Designing a nanobody against a Spo0E-like protein

The target is the Spo0E-like sporulation regulatory protein from the Rhizobium/Agrobacterium group.

Target sequence: MNPPAPRDTAPTPVAVTQHVELLRQEIEELLDSKFRAYGSANLNAAEVARLDSEIERLNAIIARYRTLGLLG

Starting nanobody, numbered sequentially rather than by an antibody scheme: QVKLEESGGGLVQAGGSLRLSCAASERTFNNYAVAWFRQAPGAEREFVAVIRATDDRKYYADSVKGRFTISRDNAKVTVYLQMNNLKREDTAVYFCAVFVPLGADDDADELEYWGQGTQVTVSS

A model of the two together, with the target as the first chain:
Amino acid sequence: MNPPAPRDTAPTPVAVTQHVELLRQEIEELLDSKFRAYGSANLNAAEVARLDSEIERLNAIIARYRTLGLLG
Amino acid sequence: QVKLEESGGGLVQAGGSLRLSCAASERTFNNYAVAWFRQAPGAEREFVAVIRATDDRKYYADSVKGRFTISRDNAKVTVYLQMNNLKREDTAVYFCAVFVPLGADDDADELEYWGQGTQVTVSS
Repeated sequence: MNPPAPRDTAPTPVAVTQHVELLRQEIEELLDSKFRAYGSANLNAAEVARLDSEIERLNAIIARYRTLGLLG
Repeated sequence: QVKLEESGGGLVQAGGSLRLSCAASERTFNNYAVAWFRQAPGAEREFVAVIRATDDRKYYADSVKGRFTISRDNAKVTVYLQMNNLKREDTAVYFCAVFVPLGADDDADELEYWGQGTQVTVSS
């Protein structure tokens, strides 16, 4: 793990845009899973909490890009 | 900031129908999942229905399937809940909510935005 390599692997504007789009798609699927869980007769509160935590984690990645000025 | 306004609530007799509307201030509303929840006195808020943005996939609570229909009109920036064959058990304050990825919208500062609610009362 040579420190100079991270500079060469820094995300480009195109790579950031593509990553954000994949994260948005994943968040949509997690929300779908959450809403499907709500609609089921056997609601699992722990599963909903787990899905919420994952959604929050993915949102934080997108928010980090915004804070760093990489979204646009 | 997504601002939501519910309307269409009221008093209706059992077997009747109402249509609730959830109108938004921002067209980015059209890009997000929108759900209806309800809360009866002394009860926890419960899920009613949701419509996804990407493919308009819909999910319903078992208690309302076949009676309620959620729909979206992007030109009007509005989501509707058509409620048919209303029962006394449907009496509640109905809330719409929009689910927004925090980092995906420059104007968003929350993951969820909720309306103020609209009262639906079903008399027997």

Every structure and binding outcome here comes from computation, not measurement.

What happens if the binder takes Y59W in CDR2 together with D106E and L111G in CDR3? Its Y59 hydrogen-bonds to target D32 and R36, D106 forms a salt bridge with target R66, and L111 rests on target N59.

Prediction: The variant underperforms in silico, so the starting design remains the current lead. It cannot be placed reliably on the target, and no single replacement can be blamed.

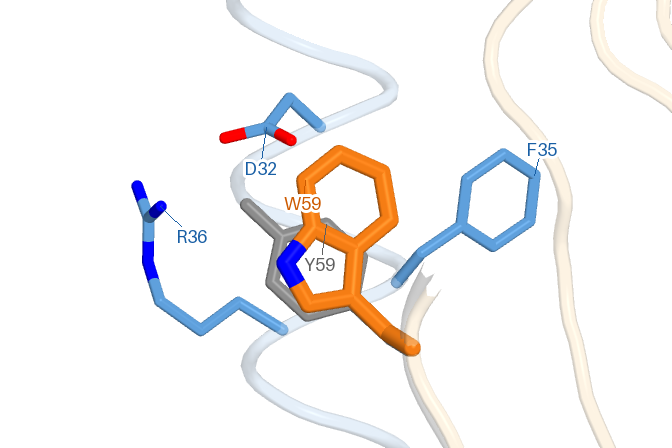
Y59W is overlaid on the earlier pose, with the old side chain gray, the new one orange and target D32, F35 and R36 blue. Only one of the repeated predictions is pictured each time, with dashes for its possible hydrogen bonds; the text follows the consensus of the predictions, so the two can differ.

The binder's F99, in CDR3, lies against target F35. How does F99Q fare?

Prediction: The replacement is predicted to be damaging and is dropped. No dependable binding position emerges, perhaps because glutamine is a poor substitute for one aromatic ring meeting another.

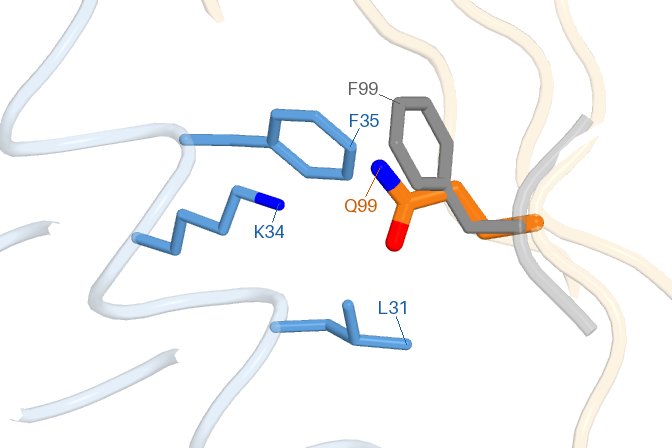
F99Q is shown with target L31, K34 and F35.

What about A33P in CDR1 with P101I and A104Y in CDR3? Binder A33 only grazes target F35, P101 brushes target I27 and N59, and A104 has a backbone hydrogen bond to target R24.

Prediction: This is expected to be a much stronger binder, and it becomes the current lead. P33 meets target L31, I101 spreads across target R24, I27, E28 and L31, and Y104 lies along target R24. Nearby, binder L102 and L111 gain contact with target I62 and E56, respectively. Fuller coverage of the helices probably explains the gain, which belongs to the replacements as a group.

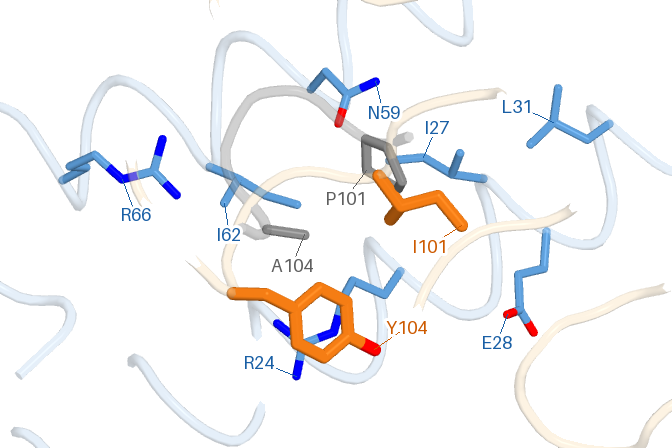
P101I and A104Y appear among target residues including R24, I27, E28 and L31.

Binder F99 now touches both L31 and F35 of the target. What does F99K do?

Prediction: It underperforms badly in silico and is discarded. The model finds no convincing complex. A positive charge plausibly sits poorly on this hydrophobic patch, especially near target K34.

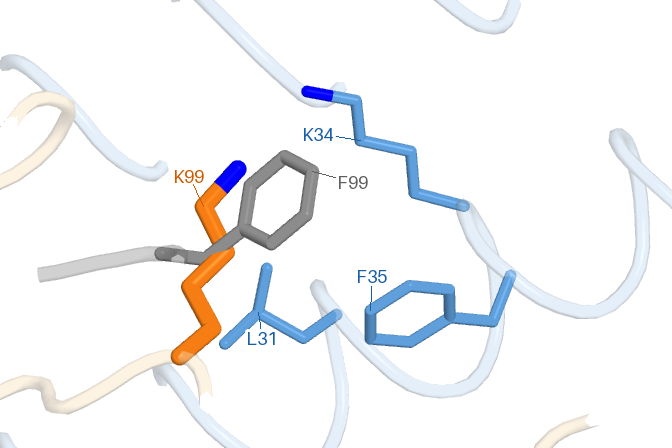
F99K is drawn beside target L31, K34 and F35.

In CDR2, binder R57 sits near another positive residue, target R36. What follows from reversing its charge with R57D?

Prediction: The replacement is predicted to be tolerated, without benefit, and the current lead keeps R57. Aspartate finds no lasting partner on the target, so any relief from repulsion apparently counts for little.

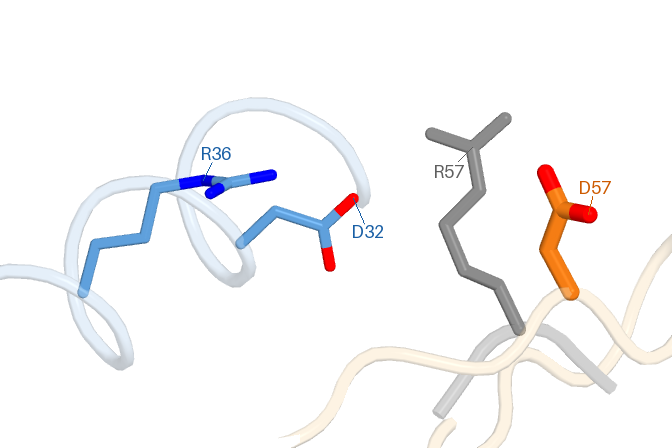
R57D is shown with target D32 and R36.

How do A35L, I101Y and D106M work together? Binder A35, in CDR1, skims target F35, I101 covers the target helix from R24 to L31, and D106 leans on target R66.

Prediction: The variant is expected to be a much weaker binder and is set aside. L35 presses on target F35 and Y101 adds a hydrogen bond to target E28, but M106 hardly reaches target R66. Binder L102, G103 and L111 each lose an interaction, suggesting that added bulk unsettles CDR3 even as it makes local contacts.

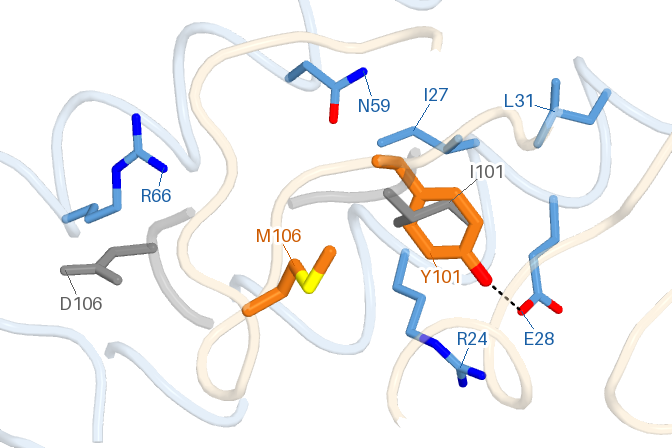
I101Y and D106M appear with target R24, I27, E28, L31, N59 and R66.

What if V50M and Y59N in CDR2 accompany F99E? Binder V50 touches target F35, Y59 hydrogen-bonds to target D32 and lies against R36, and F99 covers target L31 and F35.

Prediction: The combination performs about as well in silico as the current lead, which stays. M50 and E99 both contact target L31 and F35, while binder N59 touches target D32. Methionine may make up for the lost ring, though this trial cannot separate the effects.

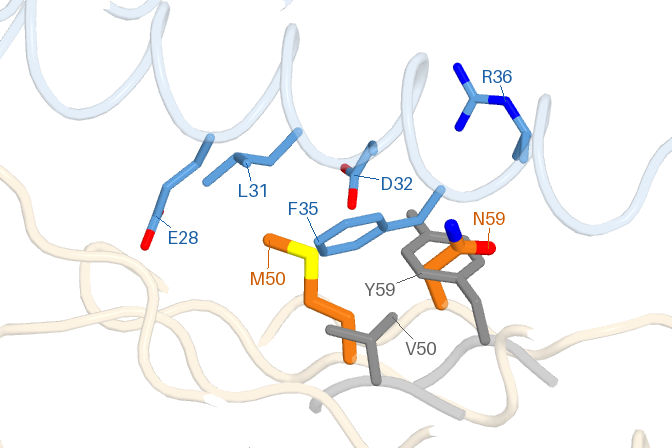
Y59N and V50M are drawn with target E28, L31, D32, F35 and R36.

Binder T54, in CDR2, hydrogen-bonds to target E28. What comes of T54H?

Prediction: The replacement is predicted to be advantageous and joins the current lead. Histidine makes only glancing contact with target E28, so the contacts do not explain the improvement.

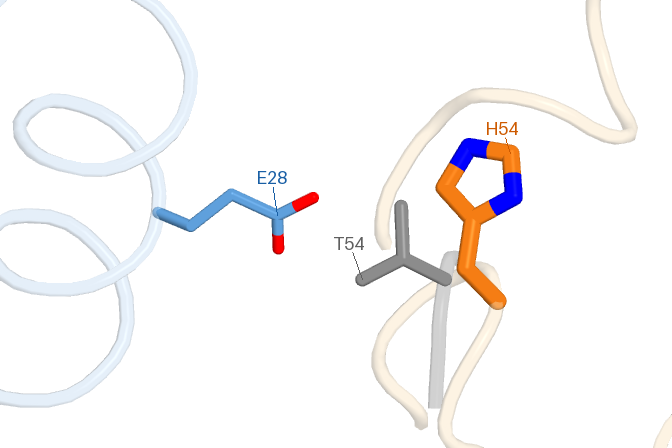
T54H is shown beside target E28.

What is the effect of Y59G, I101S and Y104I? Binder Y59 hydrogen-bonds to target D32 and R36, I101 spans target R24, I27, E28 and L31, and Y104 rests on target R24.

Prediction: The set is predicted to be severely damaging and is not kept. The binder shifts, G59 and I104 scarcely reach the target, and S101 hydrogen-bonds to target N59 instead. Shrinking all these side chains probably removes too much contact surface.

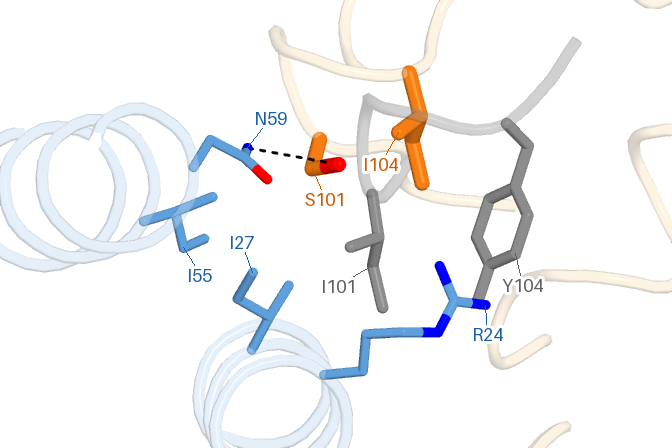
I101S and Y104I appear with target R24, I27, I55 and N59, the old binder overlaid on the new pose.

How does the binder respond to A53Y in CDR2 plus V100H and A108N in CDR3? A53 has no regular target partner, V100 makes a backbone hydrogen bond to target N59, and A108 brushes target R66.

Prediction: It underperforms by a wide margin in silico, leaving the current lead unchanged. Y53 engages target E28 and N108 still only brushes R66, while H100 loses hold of target N59. The salt bridge from binder D106 to target R66 also goes, as does P33's contact with target L31. These losses may outweigh the additions.

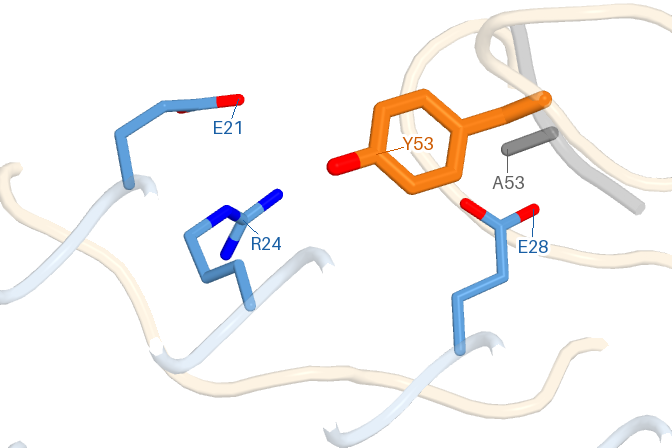
A53Y is drawn with target E21, R24 and E28.

Where binder F99 meets target L31 and F35, what does the hydrophobic replacement F99I do?

Prediction: It is expected to give a weaker binder, so F99 stays. Isoleucine touches the same residues, but binder P33 parts from target L31. The ring's broad shape seems to offer something beyond hydrophobicity.

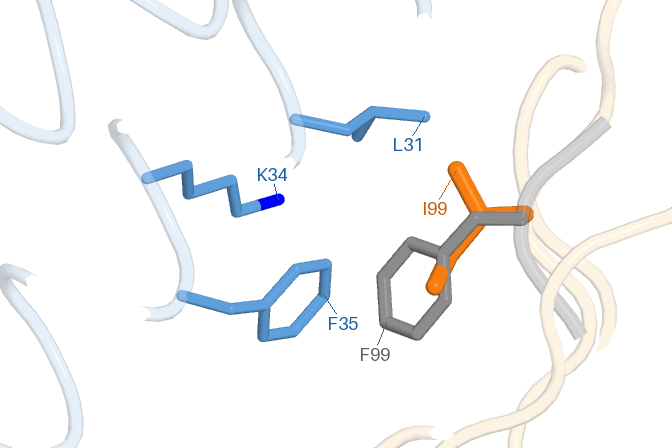
F99I is shown with target L31, K34 and F35.

What does Y59N do alone, given that the binder's tyrosine both lies against and hydrogen-bonds to target D32 and R36?

Prediction: It is predicted to be tolerated, though it is not adopted. Asparagine just grazes target D32, which suggests that the tyrosine's hydrogen bonds are dispensable.

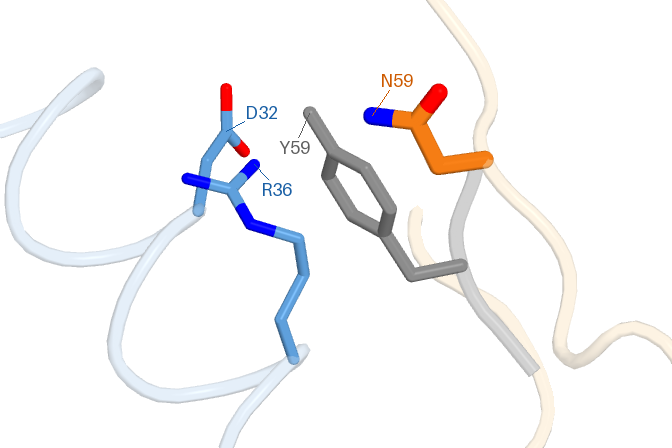
Y59N appears beside target D32 and R36.

Binder Y104 lies along target R24. How does Y104N compare?

Prediction: The variant is expected to be a far weaker binder, and Y104 is retained. Asparagine leaves target R24 and only skims target V20, L71 and G72. New backbone hydrogen bonds from binder I101 and L102 to that arginine apparently cannot replace a ring lying against it.

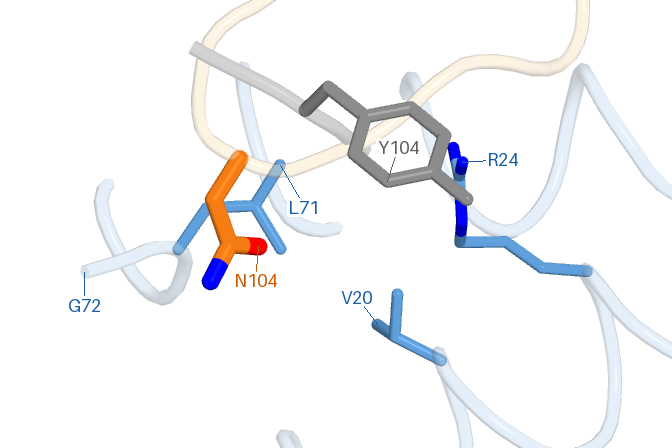
Y104N is drawn with target V20, R24, L71 and G72.

In CDR3, binder L102 nestles against target N59, I62 and A63, with a backbone hydrogen bond to that N59. What does L102V bring?

Prediction: It underperforms in silico and is dropped. Valine keeps the same partners, so the contacts give no clear reason, although its shorter side chain may fit less snugly.

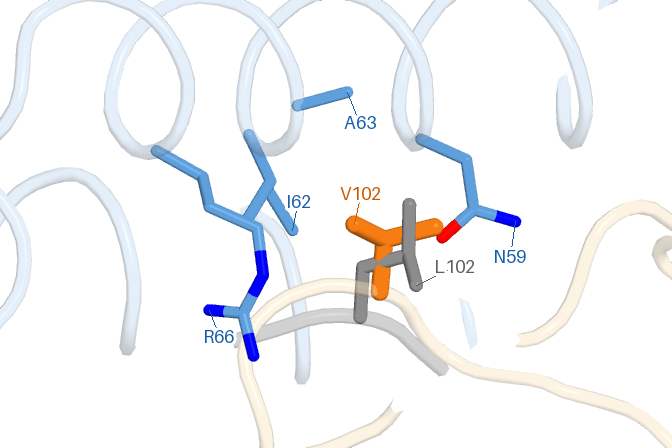
L102V is shown with target N59, I62, A63 and R66.

Binder R52, in CDR2, forms salt bridges with target E28 and D32. What happens with R52M?

Prediction: The variant outperforms the current lead in silico and takes its place. Methionine lies against target L31 and D32, binder H54 gains a hydrogen bond to target E28, and Y59 reaches target F35. Exposed salt bridges compete with water, so covering more of the hydrophobic patch may be worth more here.

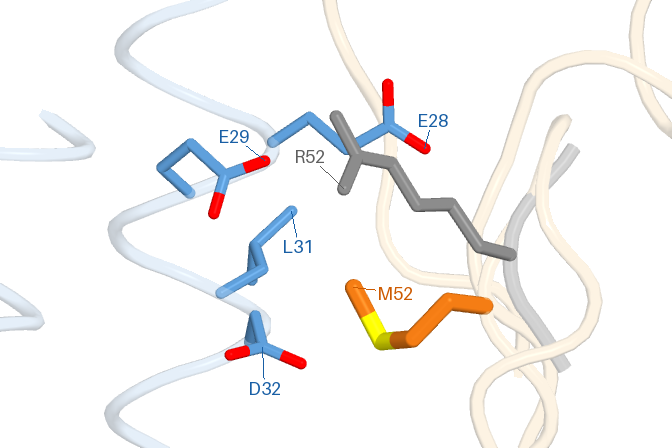
R52M appears with target E28, E29, L31 and D32.

What results from L102M, G103N and L111F in CDR3? Binder L102 contacts target N59 and I62, G103 lightly touches target R24, I62 and L71, and L111 rests on target E56 and N59.

Prediction: Together they are predicted to be damaging and are not carried forward. M102 adds target A63, N103 settles on target R24, and F111 adds target A60. However, binder Y104 loses both its packing and its hydrogen bond with target R24, which may be the greater cost.

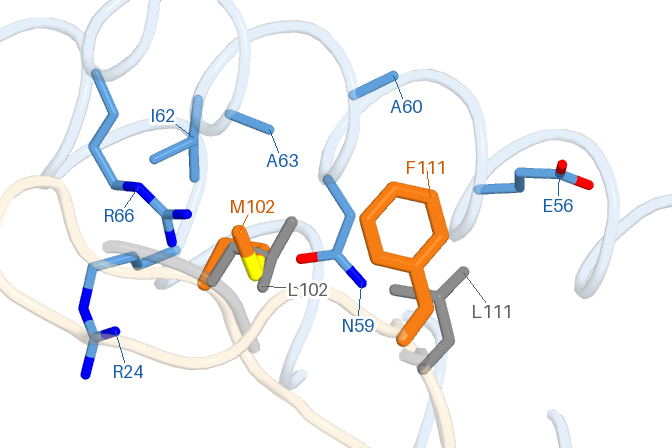
L102M and L111F are drawn among target residues including E56, N59, A60, I62 and A63.

Binder V100 makes a backbone hydrogen bond to target N59. What does V100N change?

Prediction: A weaker binder is expected, so valine stays. Asparagine keeps only faint contact with target N59, and binder Y104 loses its hydrogen bond to target R24, although salt bridges form elsewhere. Valine may help hold the loop in shape.

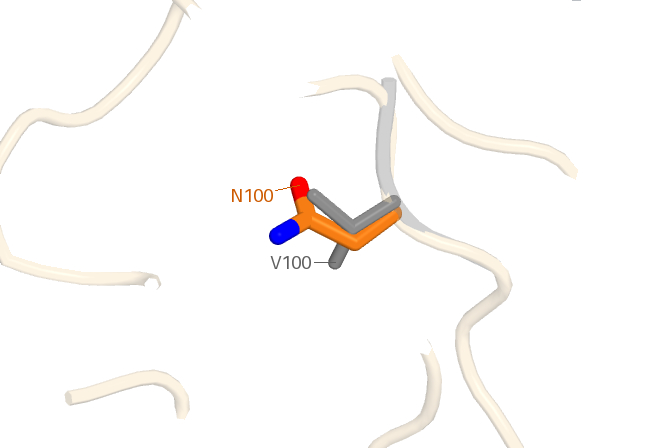
V100N is shown with no target residue near enough to draw.

The best design overall carries A33P, R52M, T54H, P101I and A104Y. It has a confidently modelled interface and is expected to be a much stronger binder than the starting nanobody.

Final sequence: QVKLEESGGGLVQAGGSLRLSCAASERTFNNYPVAWFRQAPGAEREFVAVIMAHDDRKYYADSVKGRFTISRDNAKVTVYLQMNNLKREDTAVYFCAVFVILGYDDDADELEYWGQGTQVTVSS

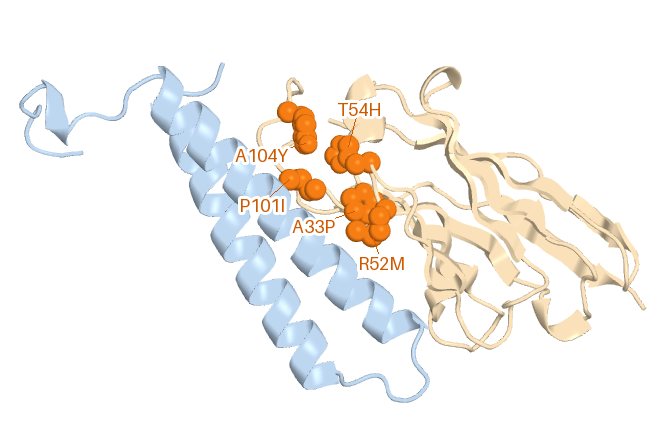
The final complex shows the target in pale blue and the binder in pale orange, with side chains that differ from the start as orange spheres.

The predictions favor a binder that covers the target's I27, L31 and F35 with well-fitted nonpolar side chains: an aromatic F99, supported by P33, F47, V50, M52 and I101. They also favor tyrosine at binder position 104 against target R24, and valine at 100 and leucine at 102, each with a backbone hydrogen bond to target N59. Near the target's acidic E28 and D32, methionine is preferred to arginine at binder position 52 and histidine to threonine at 54, while positions 57 and 59 allow some variation.

The predictions argue against lysine at 99, or glutamine or isoleucine there, and against shrinking 102 or 104 or making 100 polar. Combinations that add bulk to CDR3 also call for caution, since their new contacts can come at the expense of existing ones.